The target is a DUF7674 family protein from Gammaproteobacteria.

Target sequence: MDSYSELLDYIVSLDSKYQEVWDSEENYHRNEDGDSTMCGVLSEFGQYLQDHQSLESLPYLEPLFQFIEAEADSQSDLGGSIRVCFLENLSHTEAGKKLEKYMGKRTFHYYNGGTFPWNT

Starting nanobody, numbered sequentially along the chain: QWQLVESGGGLVQAGGSLRLSCTASGFTEIPRLMAWYRQTAGNEREWVAFIFRSGYSYYAKSVKGRFTISRDNAKNTVYLQMNSLKPEDTAVYYCATVALDPVTGTRTLYWGQGTPVTVSS

Computed backbone of the complex, before any changes:
Amino acid sequence: MDSYSELLDYIVSLDSKYQEVWDSEENYHRNEDGDSTMCGVLSEFGQYLQDHQSLESLPYLEPLFQFIEAEADSQSDLGGSIRVCFLENLSHTEAGKKLEKYMGKRTFHYYNGGTFPWNT
Amino acid sequence: QWQLVESGGGLVQAGGSLRLSCTASGFTEIPRLMAWYRQTAGNEREWVAFIFRSGYSYYAKSVKGRFTISRDNAKNTVYLQMNSLKPEDTAVYYCATVALDPVTGTRTLYWGQGTPVTVSS
């Protein structure tokens, strides 16, 4: 995964309603030209999940957190954005607590403020 | 106009293998994401695997190690090699992609017609 556009494609493949949130005038993670970053996409998606009225009923949480676990310890823009812009923002939230059952060891480490890289 | 056509489904005995293909046509650029979903009767479609243009791939836990997704960008085709098939893999398999809708300009999830797979015990 090399761009925020690929990340958006992935998230929309899981939840097509996210495209409407992403295109909203209230989305501050898009610049004036409509461009963004992986951090911007993940920050907005994290907020979407926190605002979701039926979070635990979403059918894609297992595959989503398998993807998160696979990339959480990566030395890449995606890995850094997952740790800082998604997992840290879920920490100490009601949404984060509901999502803990889907978290693997690396995900849970960074969700709790653990330092990169993962130590064995 | 976007069109996704799946093929390769059929009847196979447990432990057997099948290879599904999906060809994308009528588009002007290579899709960034291509995916396989499957659906059993009375259930929602479930994610099986996806692959990016770069070749990065991800799998559902239930199929990891048994299924392999691959793509041939020159042919705009994605494949799903299904090995060690089990009766619980019985489903209609759908190819999917995310592309910009030519009318609205928004990312939209597009589906193929589906190809049925039956795994007998």

Every structure and binding effect described here is predicted by computation, not measured.

## Variant 1: V98S

Does V98S make the binder's association with the target less stable?

Yes, it is predicted to be far less stable, and the starting design remains the incumbent. In the binder's CDR3, V98 rests against the target's helical residues D9, V12 and S13. With serine, no reliable binding pose emerges. The smaller, polar side chain probably gives up useful nonpolar contact.

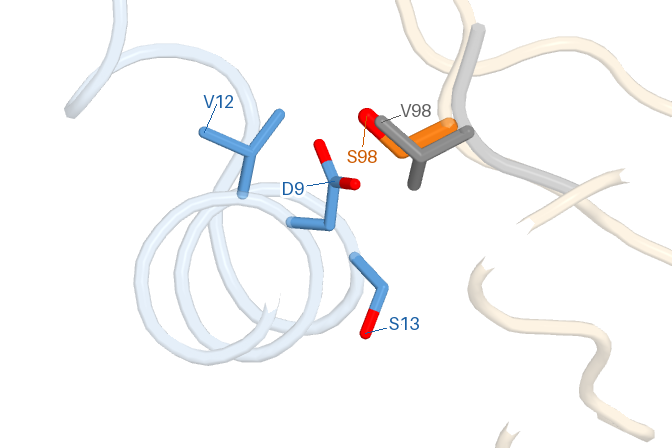
V98S is shown with the old side chain in gray, the new one in orange, and target residues D9, V12 and S13 in blue. Throughout, dashed lines are the polar contacts of just the one model drawn; the discussion ignores those that don't recur across predictions.

## Variant 2: F52Y

Is F52Y good or bad for binding?

Bad, by a large predicted margin, so it is dropped. F52 in CDR2 lies against target M1, E6 and Y10, whereas the tyrosine variant cannot be placed with confidence. The added hydroxyl may crowd this spot or be buried without a partner.

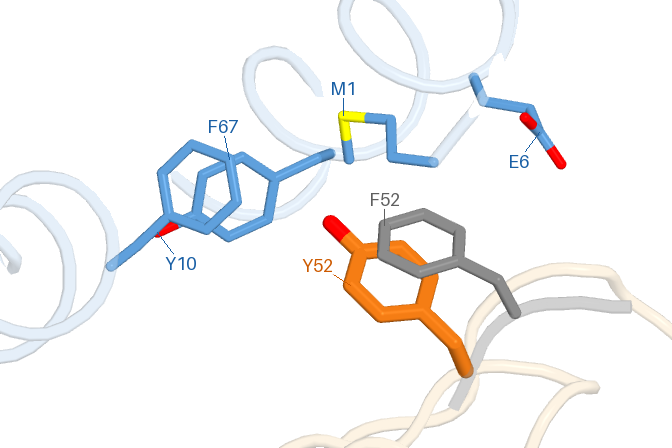
F52Y is shown with target M1, E6, Y10 and F67.

## Variant 3: R32Q

Is R32Q affinity-enhancing, affinity-reducing or affinity-neutral?

It is predicted to be about neutral, and the incumbent stands. R32 in CDR1 touches target S5 and E6 and forms a salt bridge with D9. Glutamine keeps the E6 contact and hydrogen-bonds to S5 and D9, which may make up for the lost charge pairing.

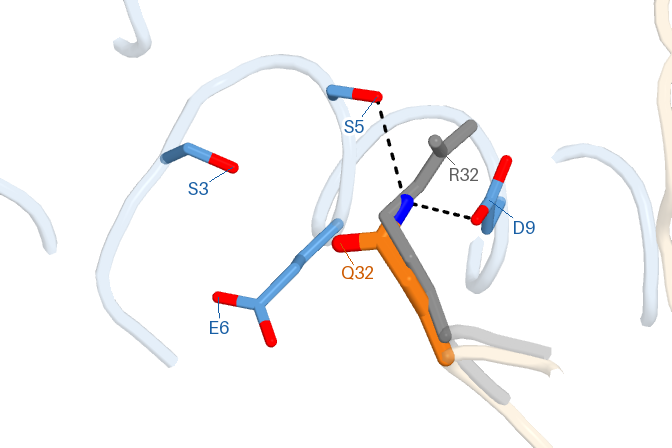
R32Q appears beside target S3, S5, E6 and D9.

## Variant 4: V98I

Does the V98I variant hold onto the target as well as before?

No, its modelled hold is weaker, and valine stays. Valine's fit against target D9, V12 and S13 gives way to an uncertain pose. Isoleucine is also hydrophobic and only one carbon larger, so shape seems to matter here as well as nonpolar character.

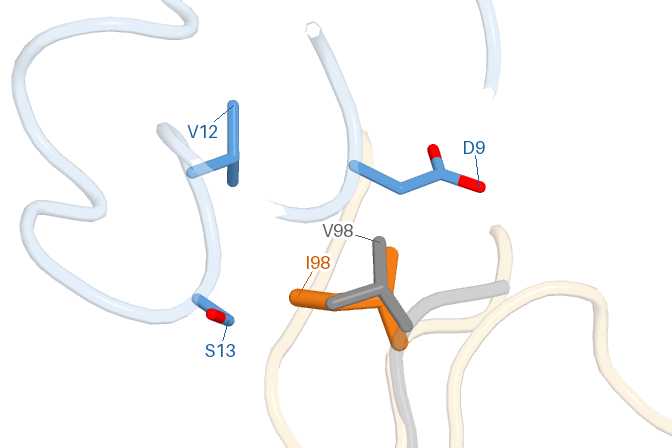
V98I is shown with target D9, V12 and S13.

## Variant 5: Y56F

Where does Y56F land relative to the incumbent?

About on par in the prediction, so it is not adopted. Y56 in CDR2 only grazes target M1, while phenylalanine leans on target E71. The hydroxyl appears dispensable in this design.

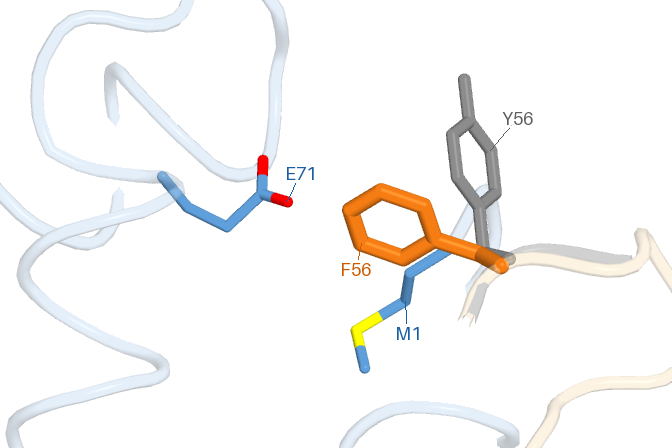
Y56F appears with target M1 and E71.

## Variant 6: Y58V

Does Y58V damage binding to the target?

It doesn't; predicted binding is steady, and the incumbent stays. Y58 in CDR2 contacts target F67 and A70 and hydrogen-bonds to E71. Valine keeps only the F67 contact, but binder Y56 now meets that ring too, possibly offsetting the loss.

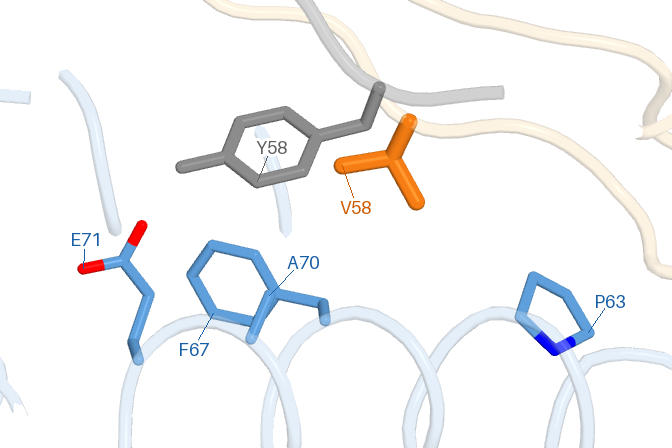
Y58V is shown with target P63, F67, A70 and E71.

## Variant 7: F50L/Y58R/Y59S/R107Y

Does F50L/Y58R/Y59S/R107Y make the association less stable?

Yes, the computed association is much less stable, and the set is discarded. In the incumbent's CDR2, F50 meets target Y10, Y58 meets target F67, A70 and E71, and Y59 brushes target Q66. R107 in CDR3 lies along target L8, D9 and Q19, with a salt bridge to D9.

The variant has no dependable pose. Losing that salt bridge or putting a charge beside target F67 could be costly, but no single mutation can be blamed.

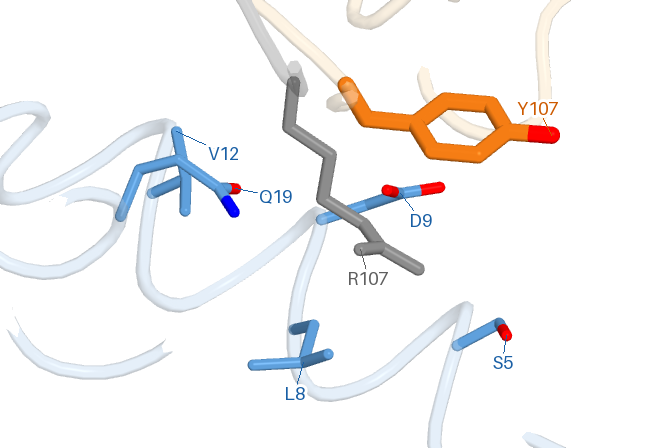
R107Y is shown with target S5, L8, D9, V12 and Q19, with the variant laid onto the earlier design's pose.

## Variant 8: F50I

Is F50I good or bad for binding?

Neither, according to the prediction, so phenylalanine stays. Both side chains at this CDR2 position sit against target Y10, suggesting that a sizeable hydrophobic group serves without being aromatic.

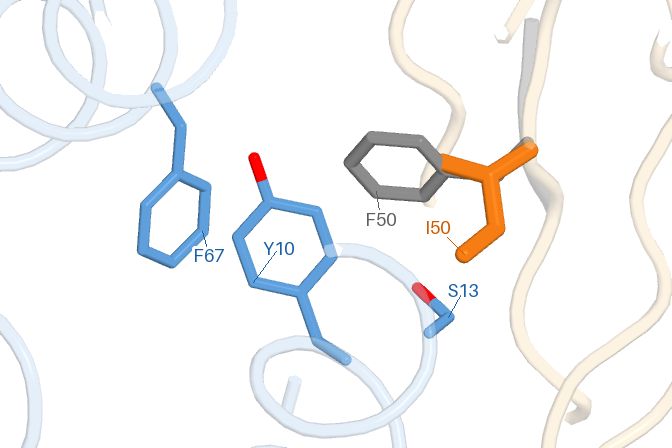
F50I appears with target Y10, S13 and F67.

## Variant 9: S57K

Does S57K enhance affinity, reduce it or leave it alone?

Predicted affinity is about unchanged, and the mutation is left out. Neither serine nor lysine at this CDR2 position makes lasting contact with the target, so the added charge seems to find no partner.

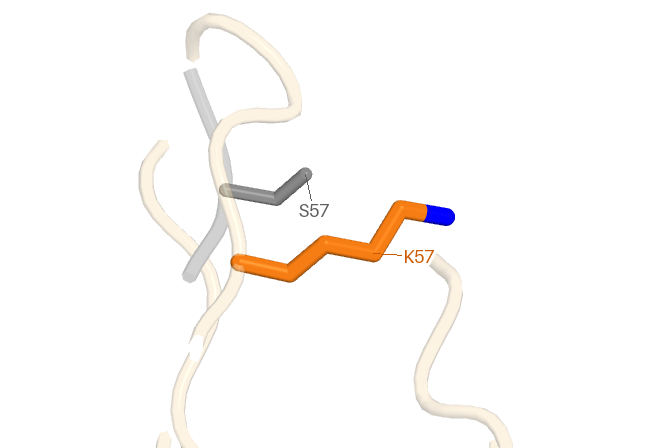
S57K is shown with no target residue close enough to draw.

## Variant 10: Y58L

Does the Y58L variant still hold onto the target as well?

Yes, it is predicted to hold even better, and it becomes the incumbent. Leucine gives up tyrosine's contact with target A70 and hydrogen bond to E71, but keeps F67 and reaches Y10. Binder F50 also gains contact with target L14.

Leucine may fit the surface formed by the target's Y10 and F67 rings better than the bulkier tyrosine or the shorter valine. Here a nonpolar fit appears to outweigh a hydrogen bond.

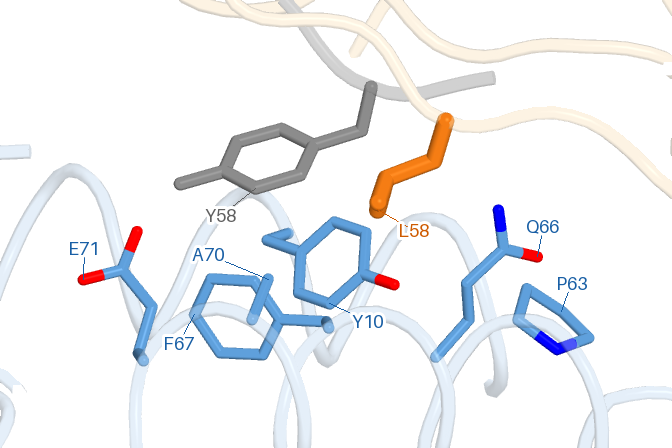
Y58L is shown with target Y10, P63, Q66, F67, A70 and E71.

## Variant 11: T106I

Where does T106I land relative to the incumbent, which now carries Y58L?

Roughly level in predicted binding, so it is not taken up here. T106 in CDR3 skims target Q19 and D23. Isoleucine makes fuller contact with Q19, but that apparently adds little.

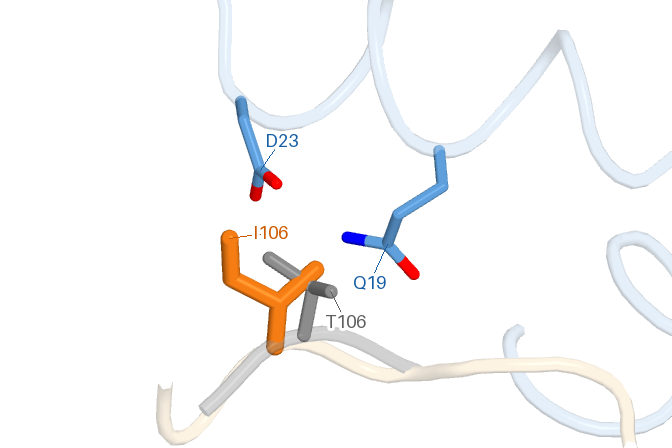
T106I appears with target Q19 and D23.

## Variant 12: V98R

Does V98R damage binding?

It does; predicted binding suffers greatly, and the incumbent stands. Valine sits against target D9, V12 and S13, while the arginine variant finds no convincing pose. Arginine could in principle pair with D9, but it is probably too long and polar for this site.

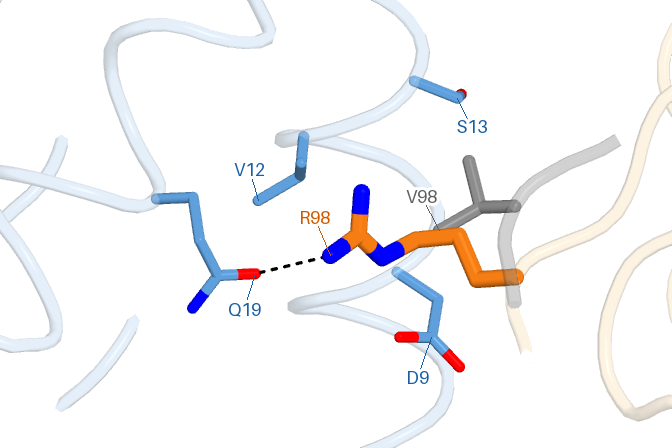
V98R is shown with target D9, V12, S13 and Q19.

## Variant 13: L33H

Does L33H make the association less stable?

Yes, modelled stability falls, so leucine is kept. L33 in CDR1 lightly touches target D9, Y10 and S13. Histidine presses more closely on D9, and binder F52 gains contact with target F67. These added contacts do not explain the decline.

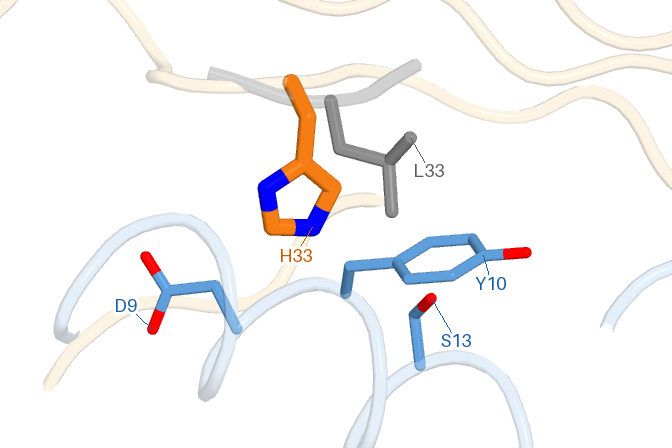
L33H appears with target D9, Y10 and S13.

## Variant 14: F52L/R53S/Y56R/V98L

Is F52L/R53S/Y56R/V98L good or bad for binding?

Very bad in the prediction, and the incumbent is unchanged. Beforehand, binder F52 contacts target M1 and Y10, Y56 contacts target F67, and V98 contacts target D9, V12 and S13. R53 in CDR2 has no consistent partner.

The variant's pose is too uncertain to read. Replacing an aromatic neighbour of target F67 with arginine is a plausible cost, but the mutations are not tested separately.

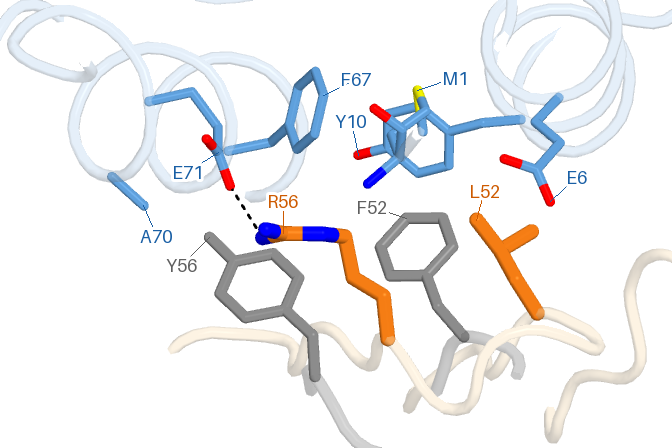
Y56R and F52L are shown with target M1, E6, Y10, F67, A70 and E71.

## Variant 15: E29L/F52L/V98L/T106I

Is E29L/F52L/V98L/T106I affinity-enhancing, affinity-reducing or affinity-neutral?

It is predicted to be strongly enhancing, and all four mutations join Y58L in the new incumbent. L52 contacts target M1 and E6, where phenylalanine meets M1 and Y10. L98 covers target D9, V12 and S13, as valine does. I106 only brushes target Q19, and CDR1 position 29 has no persistent target contact before or after.

Elsewhere, binder R32 gains a hydrogen bond to target S5, L33 settles against target S13, and binder S54 gains a backbone hydrogen bond with target E6. Binder Y37 loses its hydrogen bond to the target's S13 backbone, F50 leaves target L14, and L58 leaves target Y10.

This exchange suggests that the binder reseats along the helix, though no one mutation can take the credit. F52L and V98L also occur in variant 14, so the accompanying mutations evidently matter.

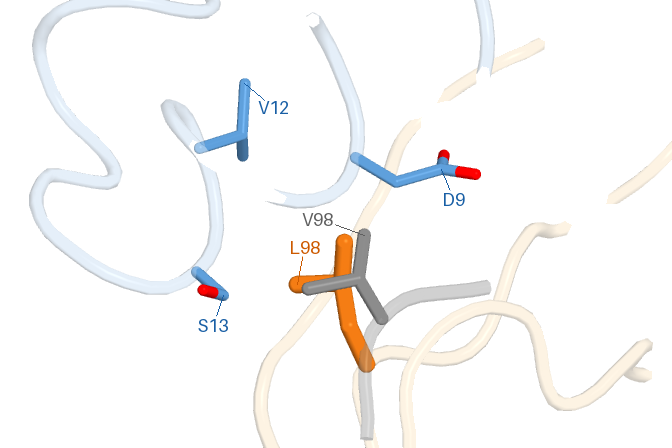
V98L is shown with target D9, V12 and S13.

## Variant 16: V103E

Does the V103E variant hold on as well as the new incumbent?

Yes, about as well in the model, and it is not carried forward. This CDR3 position makes no sustained target contact as either valine or glutamate, which probably explains the tolerance.

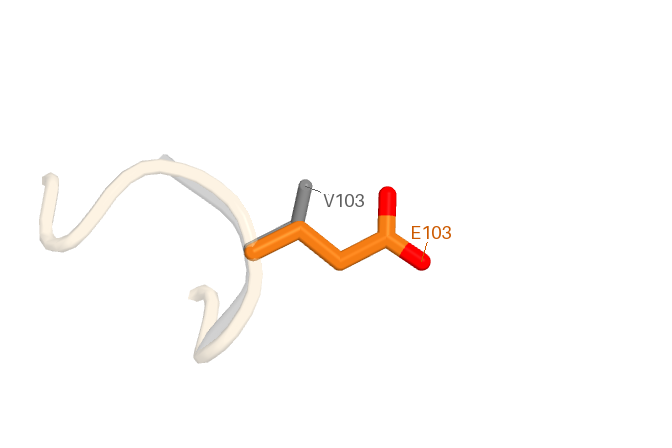
V103E is shown with no target residue near enough to draw.

## Variant 17: L58I

Where does L58I land relative to the incumbent?

Far below it in predicted binding, so leucine stays. Both isomers touch target F67, and the contacts do not explain the gap. Branching next to the backbone might fit poorly in this design, but valine branches there too and is tolerated in the starting design.

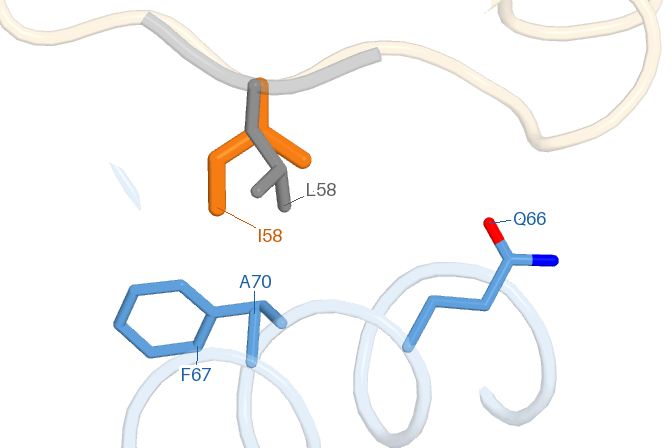
L58I appears with target Q66, F67 and A70.

## What the target wants

The best design overall is variant 15, which carries E29L/F52L/Y58L/V98L/T106I. It has a confidently modelled interface and is predicted to bind far better than the start.

Final sequence: QWQLVESGGGLVQAGGSLRLSCTASGFTLIPRLMAWYRQTAGNEREWVAFILRSGYSLYAKSVKGRFTISRDNAKNTVYLQMNSLKPEDTAVYYCATLALDPVTGIRTLYWGQGTPVTVSS

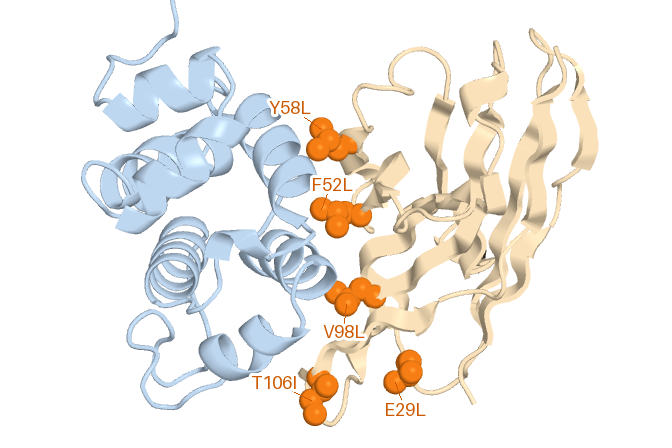
The whole final complex shows the target in pale blue, the binder in pale orange, and the side chains that differ from the start as orange spheres.

The predictions favor well-fitted hydrophobic side chains against the target's helical stretch from S5 to S13 and the nearby F67. Leucine is the best residue tried at binder position 58, facing target F67. Position 98, over target D9, V12 and S13, suits valine or, in the final combination, leucine. Position 52, by target M1 and E6, likewise takes phenylalanine or, in that combination, leucine. Beside target Y10, position 50 accepts phenylalanine or isoleucine, and position 33 prefers leucine to histidine.

Polar contacts accompany this core in the final model. Binder R32 and R107 form salt bridges with target D9 and hydrogen-bond to S5, although glutamine serves about as well at position 32 in the starting design and R107 is never changed alone. Binder S54 hydrogen-bonds to target E6, while Y56 rests on target M1 and F67 and hydrogen-bonds to E71.

Single mutations at binder positions 57, 103 and 106 bring no computed gain. The predictions favor avoiding serine, arginine and isoleucine at 98, tyrosine at 52 and isoleucine at 58, since even an extra hydroxyl or a relocated methyl group can be costly in this core.